A protein surface that mixes flexible, positively charged side chains with aromatic rings and exposed backbone poses an awkward chemical problem: a binder must cover the nonpolar parts while compensating every polar group that it strips of water. The site considered here, on a restriction system protein with an Mrr-like N-terminal domain, is of this kind.

Target sequence: MREMILKPEIPEMCRNEIKDFLIELVQRELRNIPDGTQSRRKELCEAILALNPESGERAKLREETGTLVKSWKAQAEQIAGLERLGFTITKGKKHYKMRWQESGYFKTLSASPSDFRTGANGLAEMLAKFF

Starting design, a 94-residue minibinder: NEEEEAEELEEALEKLEDLIIKRVEKFAEESDDPEEAAREVKRLAERFAKLNDEADDADDDENEAAQMIILEFFENTTNRLYTIYYRLKRRIAQ

In silico complex, binder last:
Amino acid sequence: MREMILKPEIPEMCRNEIKDFLIELVQRELRNIPDGTQSRRKELCEAILALNPESGERAKLREETGTLVKSWKAQAEQIAGLERLGFTITKGKKHYKMRWQESGYFKTLSASPSDFRTGANGLAEMLAKFF
Amino acid sequence: NEEEEAEELEEALEKLEDLIIKRVEKFAEESDDPEEAAREVKRLAERFAKLNDEADDADDDENEAAQMIILEFFENTTNRLYTIYYRLKRRIAQ
Repeated sequence: MREMILKPEIPEMCRNEIKDFLIELVQRELRNIPDGTQSRRKELCEAILALNPESGERAKLREETGTLVKSWKAQAEQIAGLERLGFTITKGKKHYKMRWQESGYFKTLSASPSDFRTGANGLAEMLAKFF
Repeated sequence: NEEEEAEELEEALEKLEDLIIKRVEKFAEESDDPEEAAREVKRLAERFAKLNDEADDADDDENEAAQMIILEFFENTTNRLYTIYYRLKRRIAQ
């Protein structure tokens, strides 16, 4: 009997999301292993990566999402772009809310330049909600 | 001053968030009916998402920092509750 990876309750955000996510975890583990190390753990990471090339589709979705929200001004192109990527954009009374379909996870988008929470950390934190 | 008040509010809400999550995790771990537990956790998450929407209506221009702290509290609590919900759903699927 083969071991199977369980599918999430919510469909993949893009084709090969789960595959690319698992490959990213292995890439991260390999980067944390010192360069001179000779170990079974390092060999397994290298073998997995050599046999399972990343499709790149998850990274592309993350990049496109980041471009659209990086300087959020609630422009029609930003909203339409996020919806084209599969996000649901709703407006609260003052702020837009960005959701992945029916997952429940959401992020409040801010257009204010004076928001203490914007900046490089804010973009990475926002992307970590989904990626 | 307003900045000190916002920091006190943020600290209080972070403690409250952690307390809520700790109690819901215990509820989820101890439940004999994981499908009912999942429904209850999802209902609670939806309530916090609604509270986020209601807090968004606070047109308090003089205390925007406090409003953002409250919005973040409801958002974080909602998202952490959904994580517990999906954890329960995985257990049910097994």

All structures are modeled, and the effects on binding are estimates that no experiment has tested. The binder's second helix lies against target residues K93 to K97, while its third follows target S103 to T108. Each mutant is made from, and compared with, the working design, meaning the best one so far.

## Mutant 1: D56H

Binder D56, on helix 2, hydrogen bonds to target H95 and the backbone of K94 and H95, and forms a salt bridge with K97. After D56H, predicted binding deteriorates. The histidine rests against target H95 and K97 without those polar bonds, suggesting that a ring cannot replace a compact carboxylate at this loop.

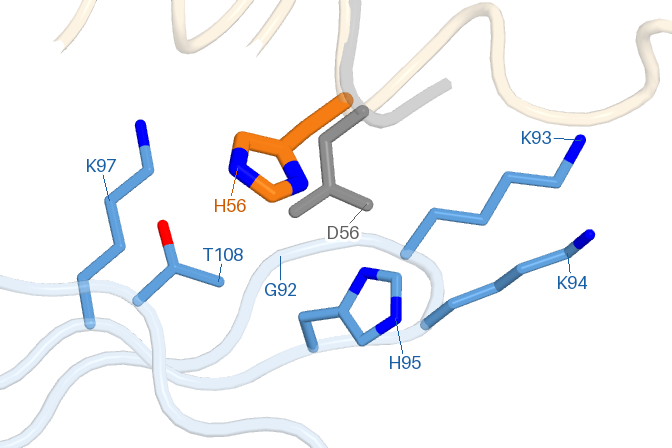
D56H near target K94, H95 and K97, with the old side chain gray, the new one orange and target residues blue. In every panel, a dashed line is a polar contact in that particular model; some don't hold up in repeat predictions, and the text doesn't count them.

## Mutant 2: E75F

On helix 3, binder E75 lies against target F106, pairs with K107 and hydrogen bonds to the side chain and backbone of T108. If E75F is applied, binding is expected to fall sharply. The model yields no reliable arrangement of the complex, plausibly because phenylalanine supplies neither the charge nor the hydrogen bonds.

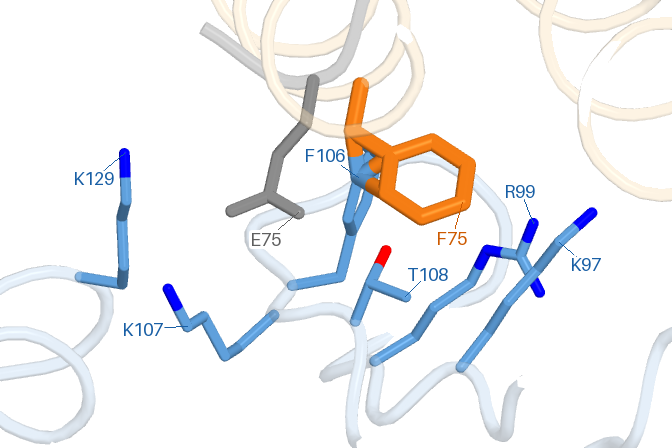
E75F with target F106, K107 and T108.

## Mutant 3: D59E, I69K and E75M

E75M changes the same glutamate, alongside D59E in a binder loop that grazes target K94, and I69K at a position without a lasting contact. When these enter the working design, modeled binding is weakened. Methionine still touches target F106 and K107 but loses the polar bonds, while the other new residues make little or no contact. Position 75 is the likeliest cause, though it is not isolated.

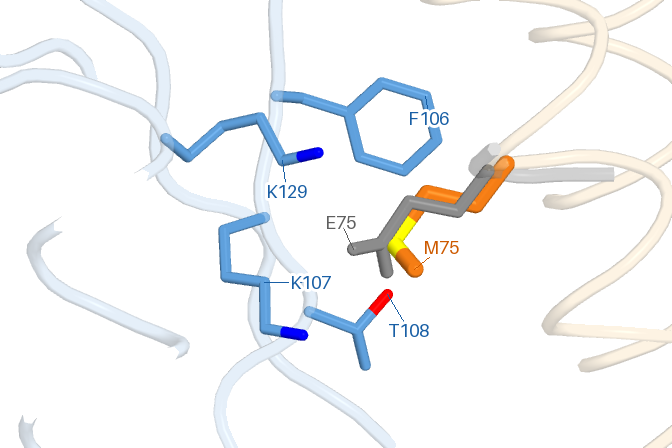
E75M beside target F106, K107 and T108.

## Mutant 4: E10D, N79L and Y86H

Binder N79 touches target Y105 and hydrogen bonds to the F106 backbone. Binder Y86 meets target E9, I10, Y105 and the S103 backbone, whereas binder E10 has no stable partner. The prediction is that E10D, N79L and Y86H together weaken binding. Leucine contacts target Y105 and K129, and histidine only brushes the surface. Both backbone hydrogen bonds disappear, and either loss could contribute.

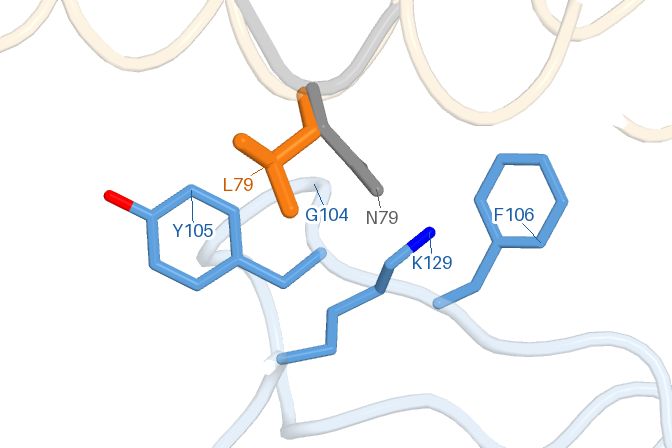
N79L among target Y105, F106 and K129.

## Mutant 5: N52D

Binder N52, on helix 2, hydrogen bonds to target K97 and leans on F106. Computed binding declines after N52D, even though aspartate keeps the ring contact and forms a salt bridge with target K97. The contacts do not explain this; perhaps desolvating a charge beside the ring costs more than the ion pair returns.

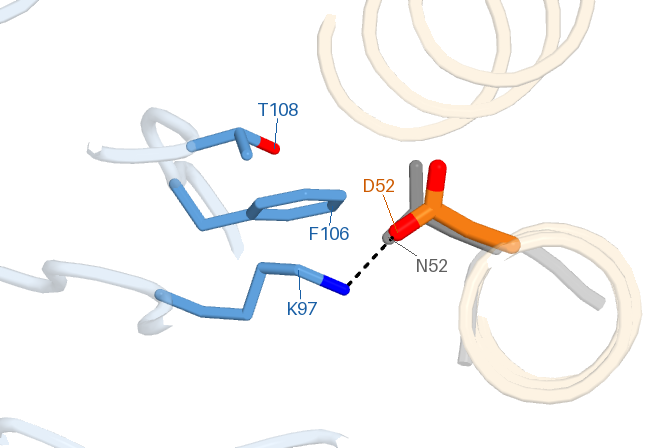
N52D next to target K97, F106 and T108.

## Mutant 6: Y82H

Binder Y82, on helix 3, covers target G104 and Y105. If Y82H is applied, binding is predicted to stay flat. Histidine makes the same contacts, so a smaller ring appears adequate and the tyrosine hydroxyl dispensable. The working design keeps tyrosine.

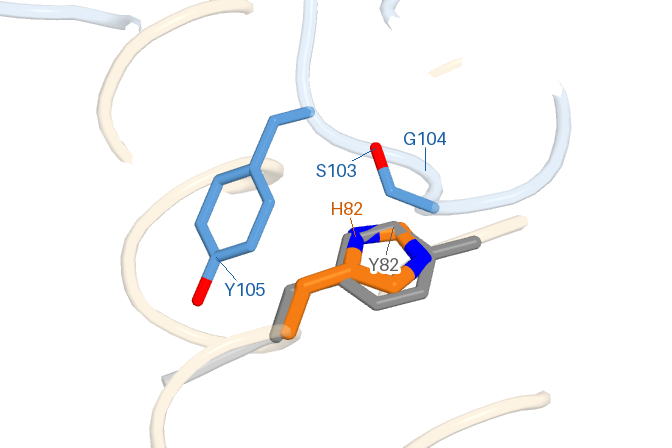
Y82H against target S103, G104 and Y105.

## Mutant 7: A49F, D57E and M68Q

On helix 2, binder A49 scarcely reaches target F106, and binder D57 pairs with target K93. On helix 3, M68 skims target H95 and D115. When A49F, D57E and M68Q are introduced, predicted binding is improved, and all three are carried forward.

Phenylalanine lies against target K97, R99 and F106, with a hydrogen bond from its backbone to K97, and binder E46 gains a salt bridge to target R99. The new glutamate touches target K93 without a salt bridge, and the glutamine remains marginal. Filling the space beside alanine is a plausible source of the gain, but the three mutations are not separated.

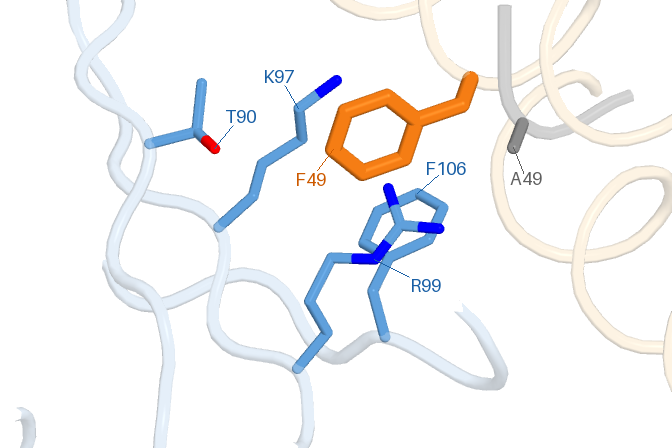
A49F with target T90, K97, R99 and F106.

## Mutant 8: N79V

N79V removes the binder amide that contacts target Y105 and bonds to the F106 backbone. The expectation is that it greatly weakens binding. Valine touches target F106 without a hydrogen bond, and binder Y82 and T83 lose interactions with target Y105. The asparagine probably helps align this part of helix 3.

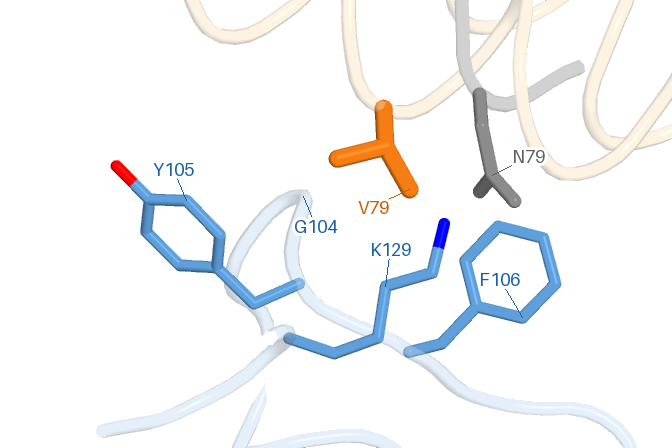
N79V near target Y105, F106 and K129.

## Mutant 9: E72N

Binder E72, on helix 3, pairs with target R117 in the starting model but has no persistent contact in the working design. Predicted binding deteriorates severely after E72N. Asparagine also finds no partner, and although binder Y82 loses contact with target Y105, the contacts do not account for so large an effect.

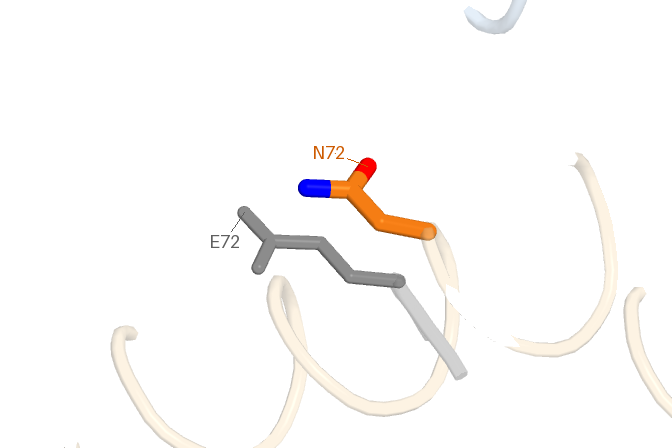
E72N, with no target residue close enough to be drawn.

## Mutant 10: T83M

Binder T83, on helix 3, hydrogen bonds to target Y105. If T83M is applied, binding is expected to drop steeply. Methionine touches that ring without bonding to it, while binder N79 loses its hold on target Y105 and F106, and binder Y82 its contact with Y105. The longer side chain may be displacing its neighbors.

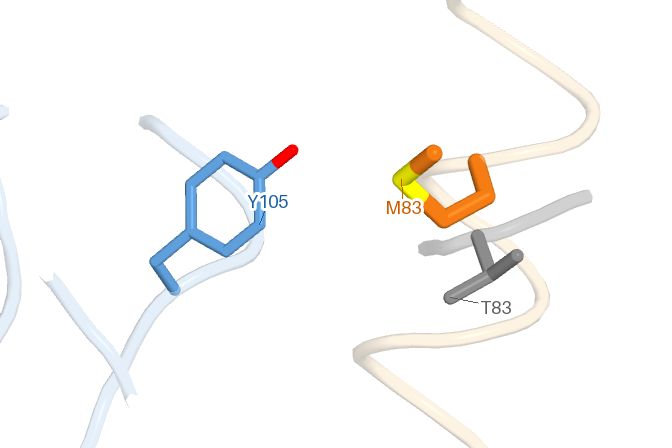
T83M beside target Y105.

## Mutant 11: T83V

T83V exchanges the same threonine's hydroxyl for a methyl group, largely preserving its shape. When it enters the working design, computed binding is weakened. Valine rests on target Y105 and no other contacts change, which suggests that the hydrogen bond matters in itself and that methionine's bulk adds a further penalty.

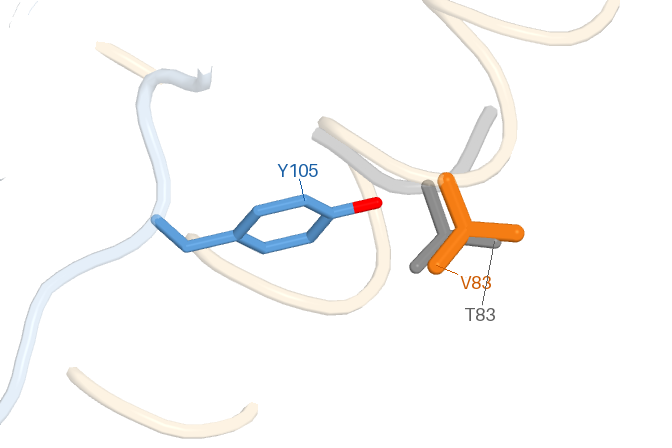
T83V beside target Y105.

## Mutant 12: E46H, D60Y and N79I

Binder E46 pairs with target R99, binder N79 bonds to the target F106 backbone, and D60 in the binder loop has no regular partner. The forecast is that E46H, D60Y and N79I weaken binding drastically. No dependable complex emerges, so new contacts cannot be assigned. The loss of asparagine could suffice, as with N79V, but the other mutations may contribute.

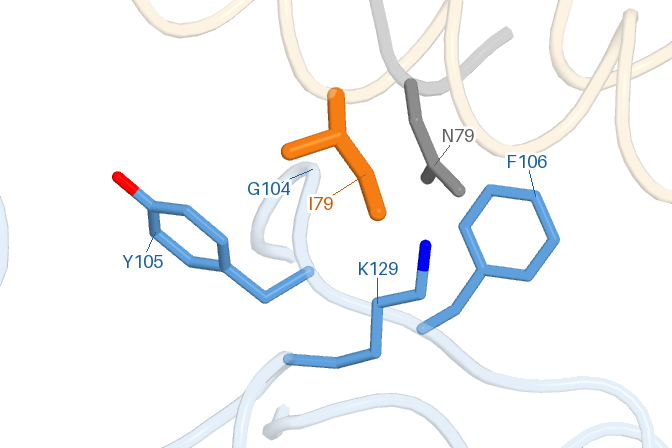
N79I with target Y105, F106 and K129.

## Mutant 13: Y82R

Y82R replaces the binder ring over target G104 and Y105 with a flexible cation. Modeled binding becomes much poorer. Arginine keeps both contacts and hydrogen bonds to the backbone of target E102 and G104, but sits close to target R99. Repulsion between the two arginines may outweigh the added bonds, a cost that a largely neutral histidine would escape.

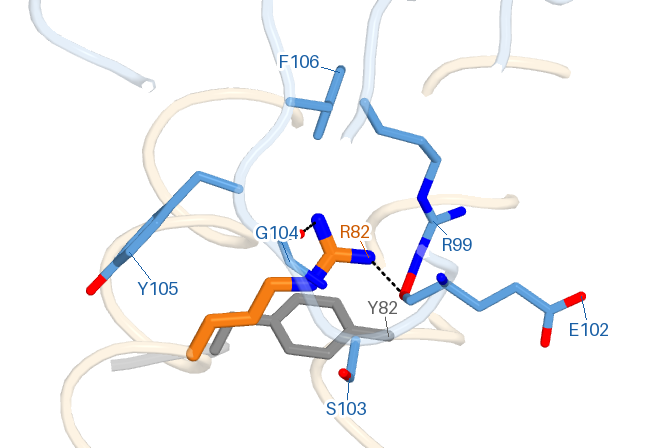
Y82R among target R99, E102, G104 and Y105.

## Mutant 14: E46K

E46K reverses the charge of the helix 2 residue paired with target R99. If it is applied, binding is predicted to go down sharply. Lysine makes no lasting contact, and the binder also loses the hydrogen bond from its Q67 to target K94. Exchanging attraction for repulsion near target R99 is the likely reason.

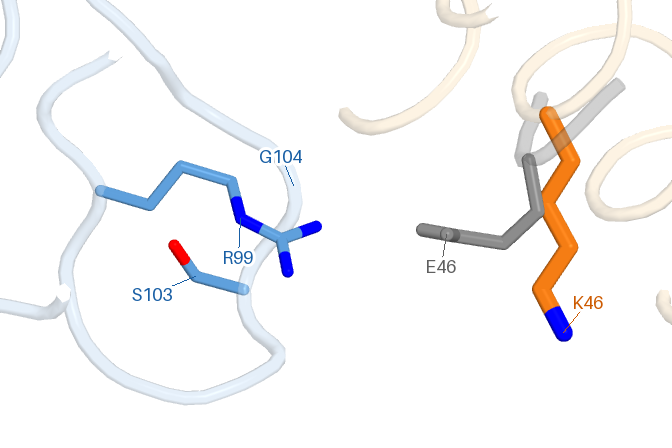
E46K with target R99, S103 and G104.

## Mutant 15: N52H

In the working design, binder N52 contacts only target F106. When N52H is introduced, computed binding is improved, and the mutation is carried forward. Histidine lies against both target K97 and F106 and hydrogen bonds to T108, while binder L71 gains contact with target H95. The ring seems to offer extra surface and polar reach without the negative charge of aspartate.

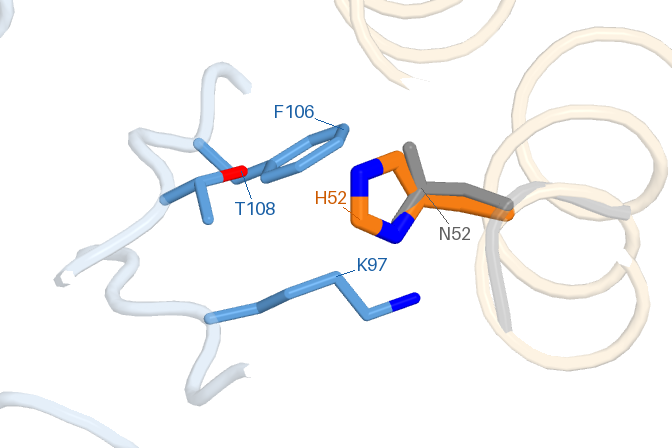
N52H next to target K97, F106 and T108.

## Mutant 16: F49D, H52Q and Y82V

Three binder rings change here: F49 against target K97, R99 and F106; H52 against target K97, F106 and T108; and Y82 over target S103 to Y105. The prediction is that F49D, H52Q and Y82V weaken binding. Glutamine and valine retain most of the former contacts. Aspartate forms salt bridges with target K97 and R99, but the phenylalanine's packing is gone, as is the pairing of binder E46 with target R99. The new ion pairs apparently fail to repay the combined losses.

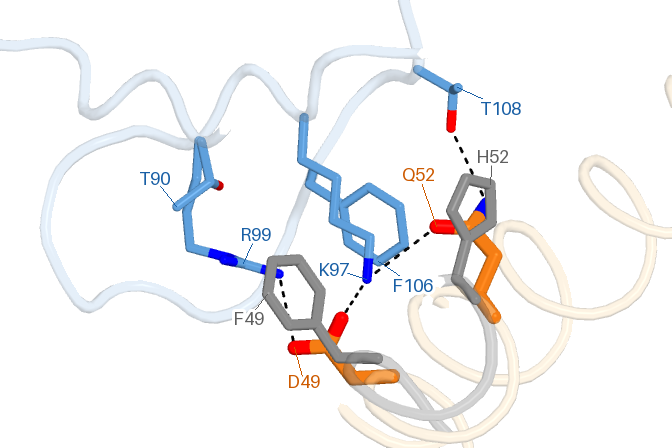
F49D and H52Q with target K97, R99, F106 and T108.

## Mutant 17: F49T, N79K and Y86Q

Binder F49 covers target K97, R99 and F106, while binder N79 and Y86 both meet target Y105, the former also bonding to the target backbone. After F49T, N79K and Y86Q, predicted binding deteriorates greatly. The binder cannot be placed with confidence, perhaps because both contacting helices are disturbed at once; no single mutation can be blamed.

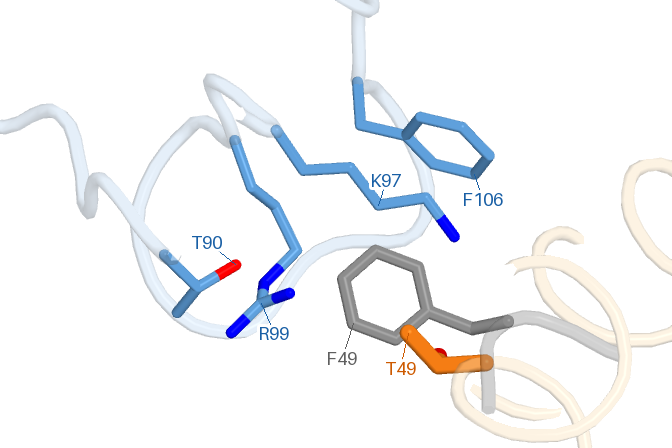
F49T with target K97, R99 and F106.

## Mutant 18: E75D

E75D shortens the binder acid that reaches target F106, K107 and T108 by one methylene. If it is applied, binding is expected to go down. Aspartate retains only a hydrogen bond to target T108, and binder H52 loses contact with target F106 and T108. This position appears to need length as well as charge.

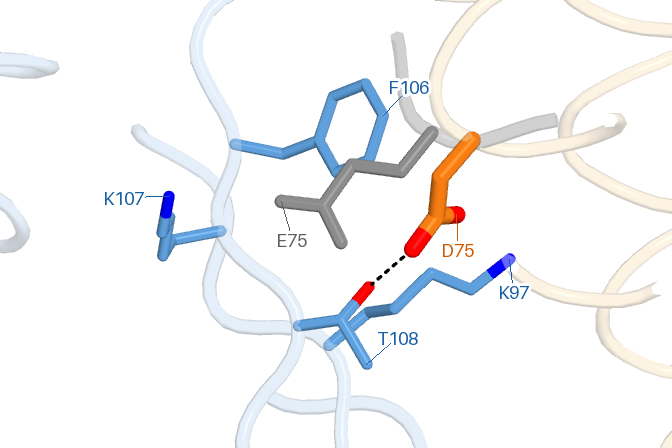
E75D near target F106, K107 and T108.

## Mutant 19: F49A, H52S and Y86H

F49A and H52S remove the two binder rings against target K97 and F106, and Y86H shrinks one against target Y105. When they enter the working design, modeled binding is greatly weakened. Alanine hardly reaches target K97, serine offers only a hydrogen bond to it, and binder E46 loses its salt bridge. The new histidine touches target I10 and Y105 and bonds to E9 and the S103 backbone, so the damage more probably comes from helix 2.

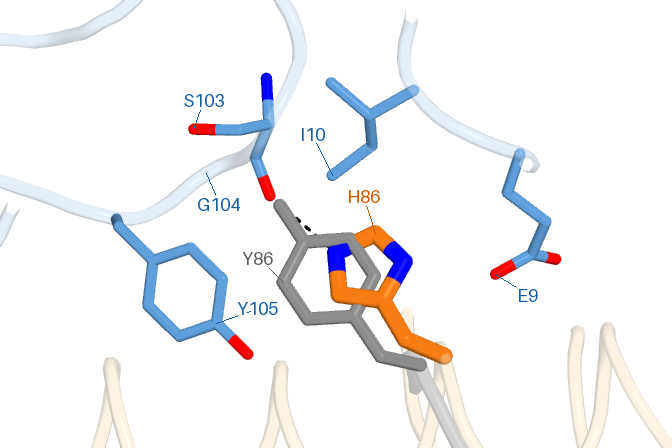
Y86H among target E9, I10, S103 and Y105.

## The resulting design

The best design overall is mutant 15, which carries A49F, N52H, D57E and M68Q. Its interface is modeled with confidence, and it is predicted to bind far better than the starting design.

Final sequence: NEEEEAEELEEALEKLEDLIIKRVEKFAEESDDPEEAAREVKRLAERFFKLHDEADEADDDENEAAQQIILEFFENTTNRLYTIYYRLKRRIAQ

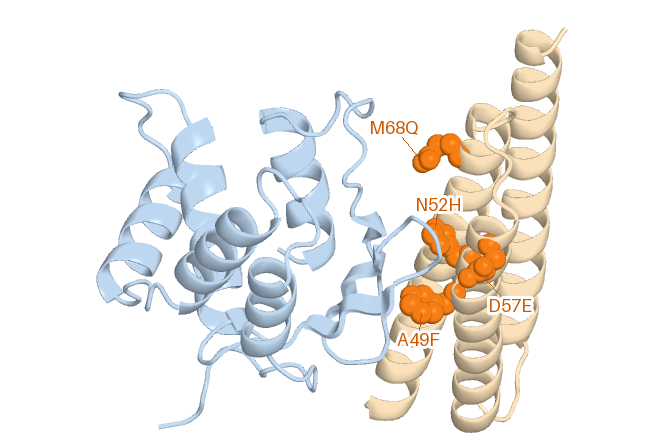
The final complex, with the target pale blue, the binder pale orange and side chains that differ from the start as orange spheres.

The predictions favor acids placed precisely against the target's basic surface: glutamate at binder position 46 for target R99, aspartate at 56 for the target loop from K93 to H95, and glutamate at 75 for target K107 and T108. Binder D53, D59 and D61 add salt bridges whose individual worth is untested, and binder E72 is preferred to asparagine for reasons that remain unclear.

Around target K97 and F106, the models favor rings: histidine at binder position 52 and, on the evidence of combined mutations only, phenylalanine at 49. Around target Y105, they favor small hydrogen-bonding side chains, asparagine at binder position 79 and threonine at 83, with tyrosine or histidine at 82. They disfavor positive charge near target R99, aspartate at binder position 52, a shortened acid at 75, and hydrophobic replacements for the polar side chains at 75, 79 and 83.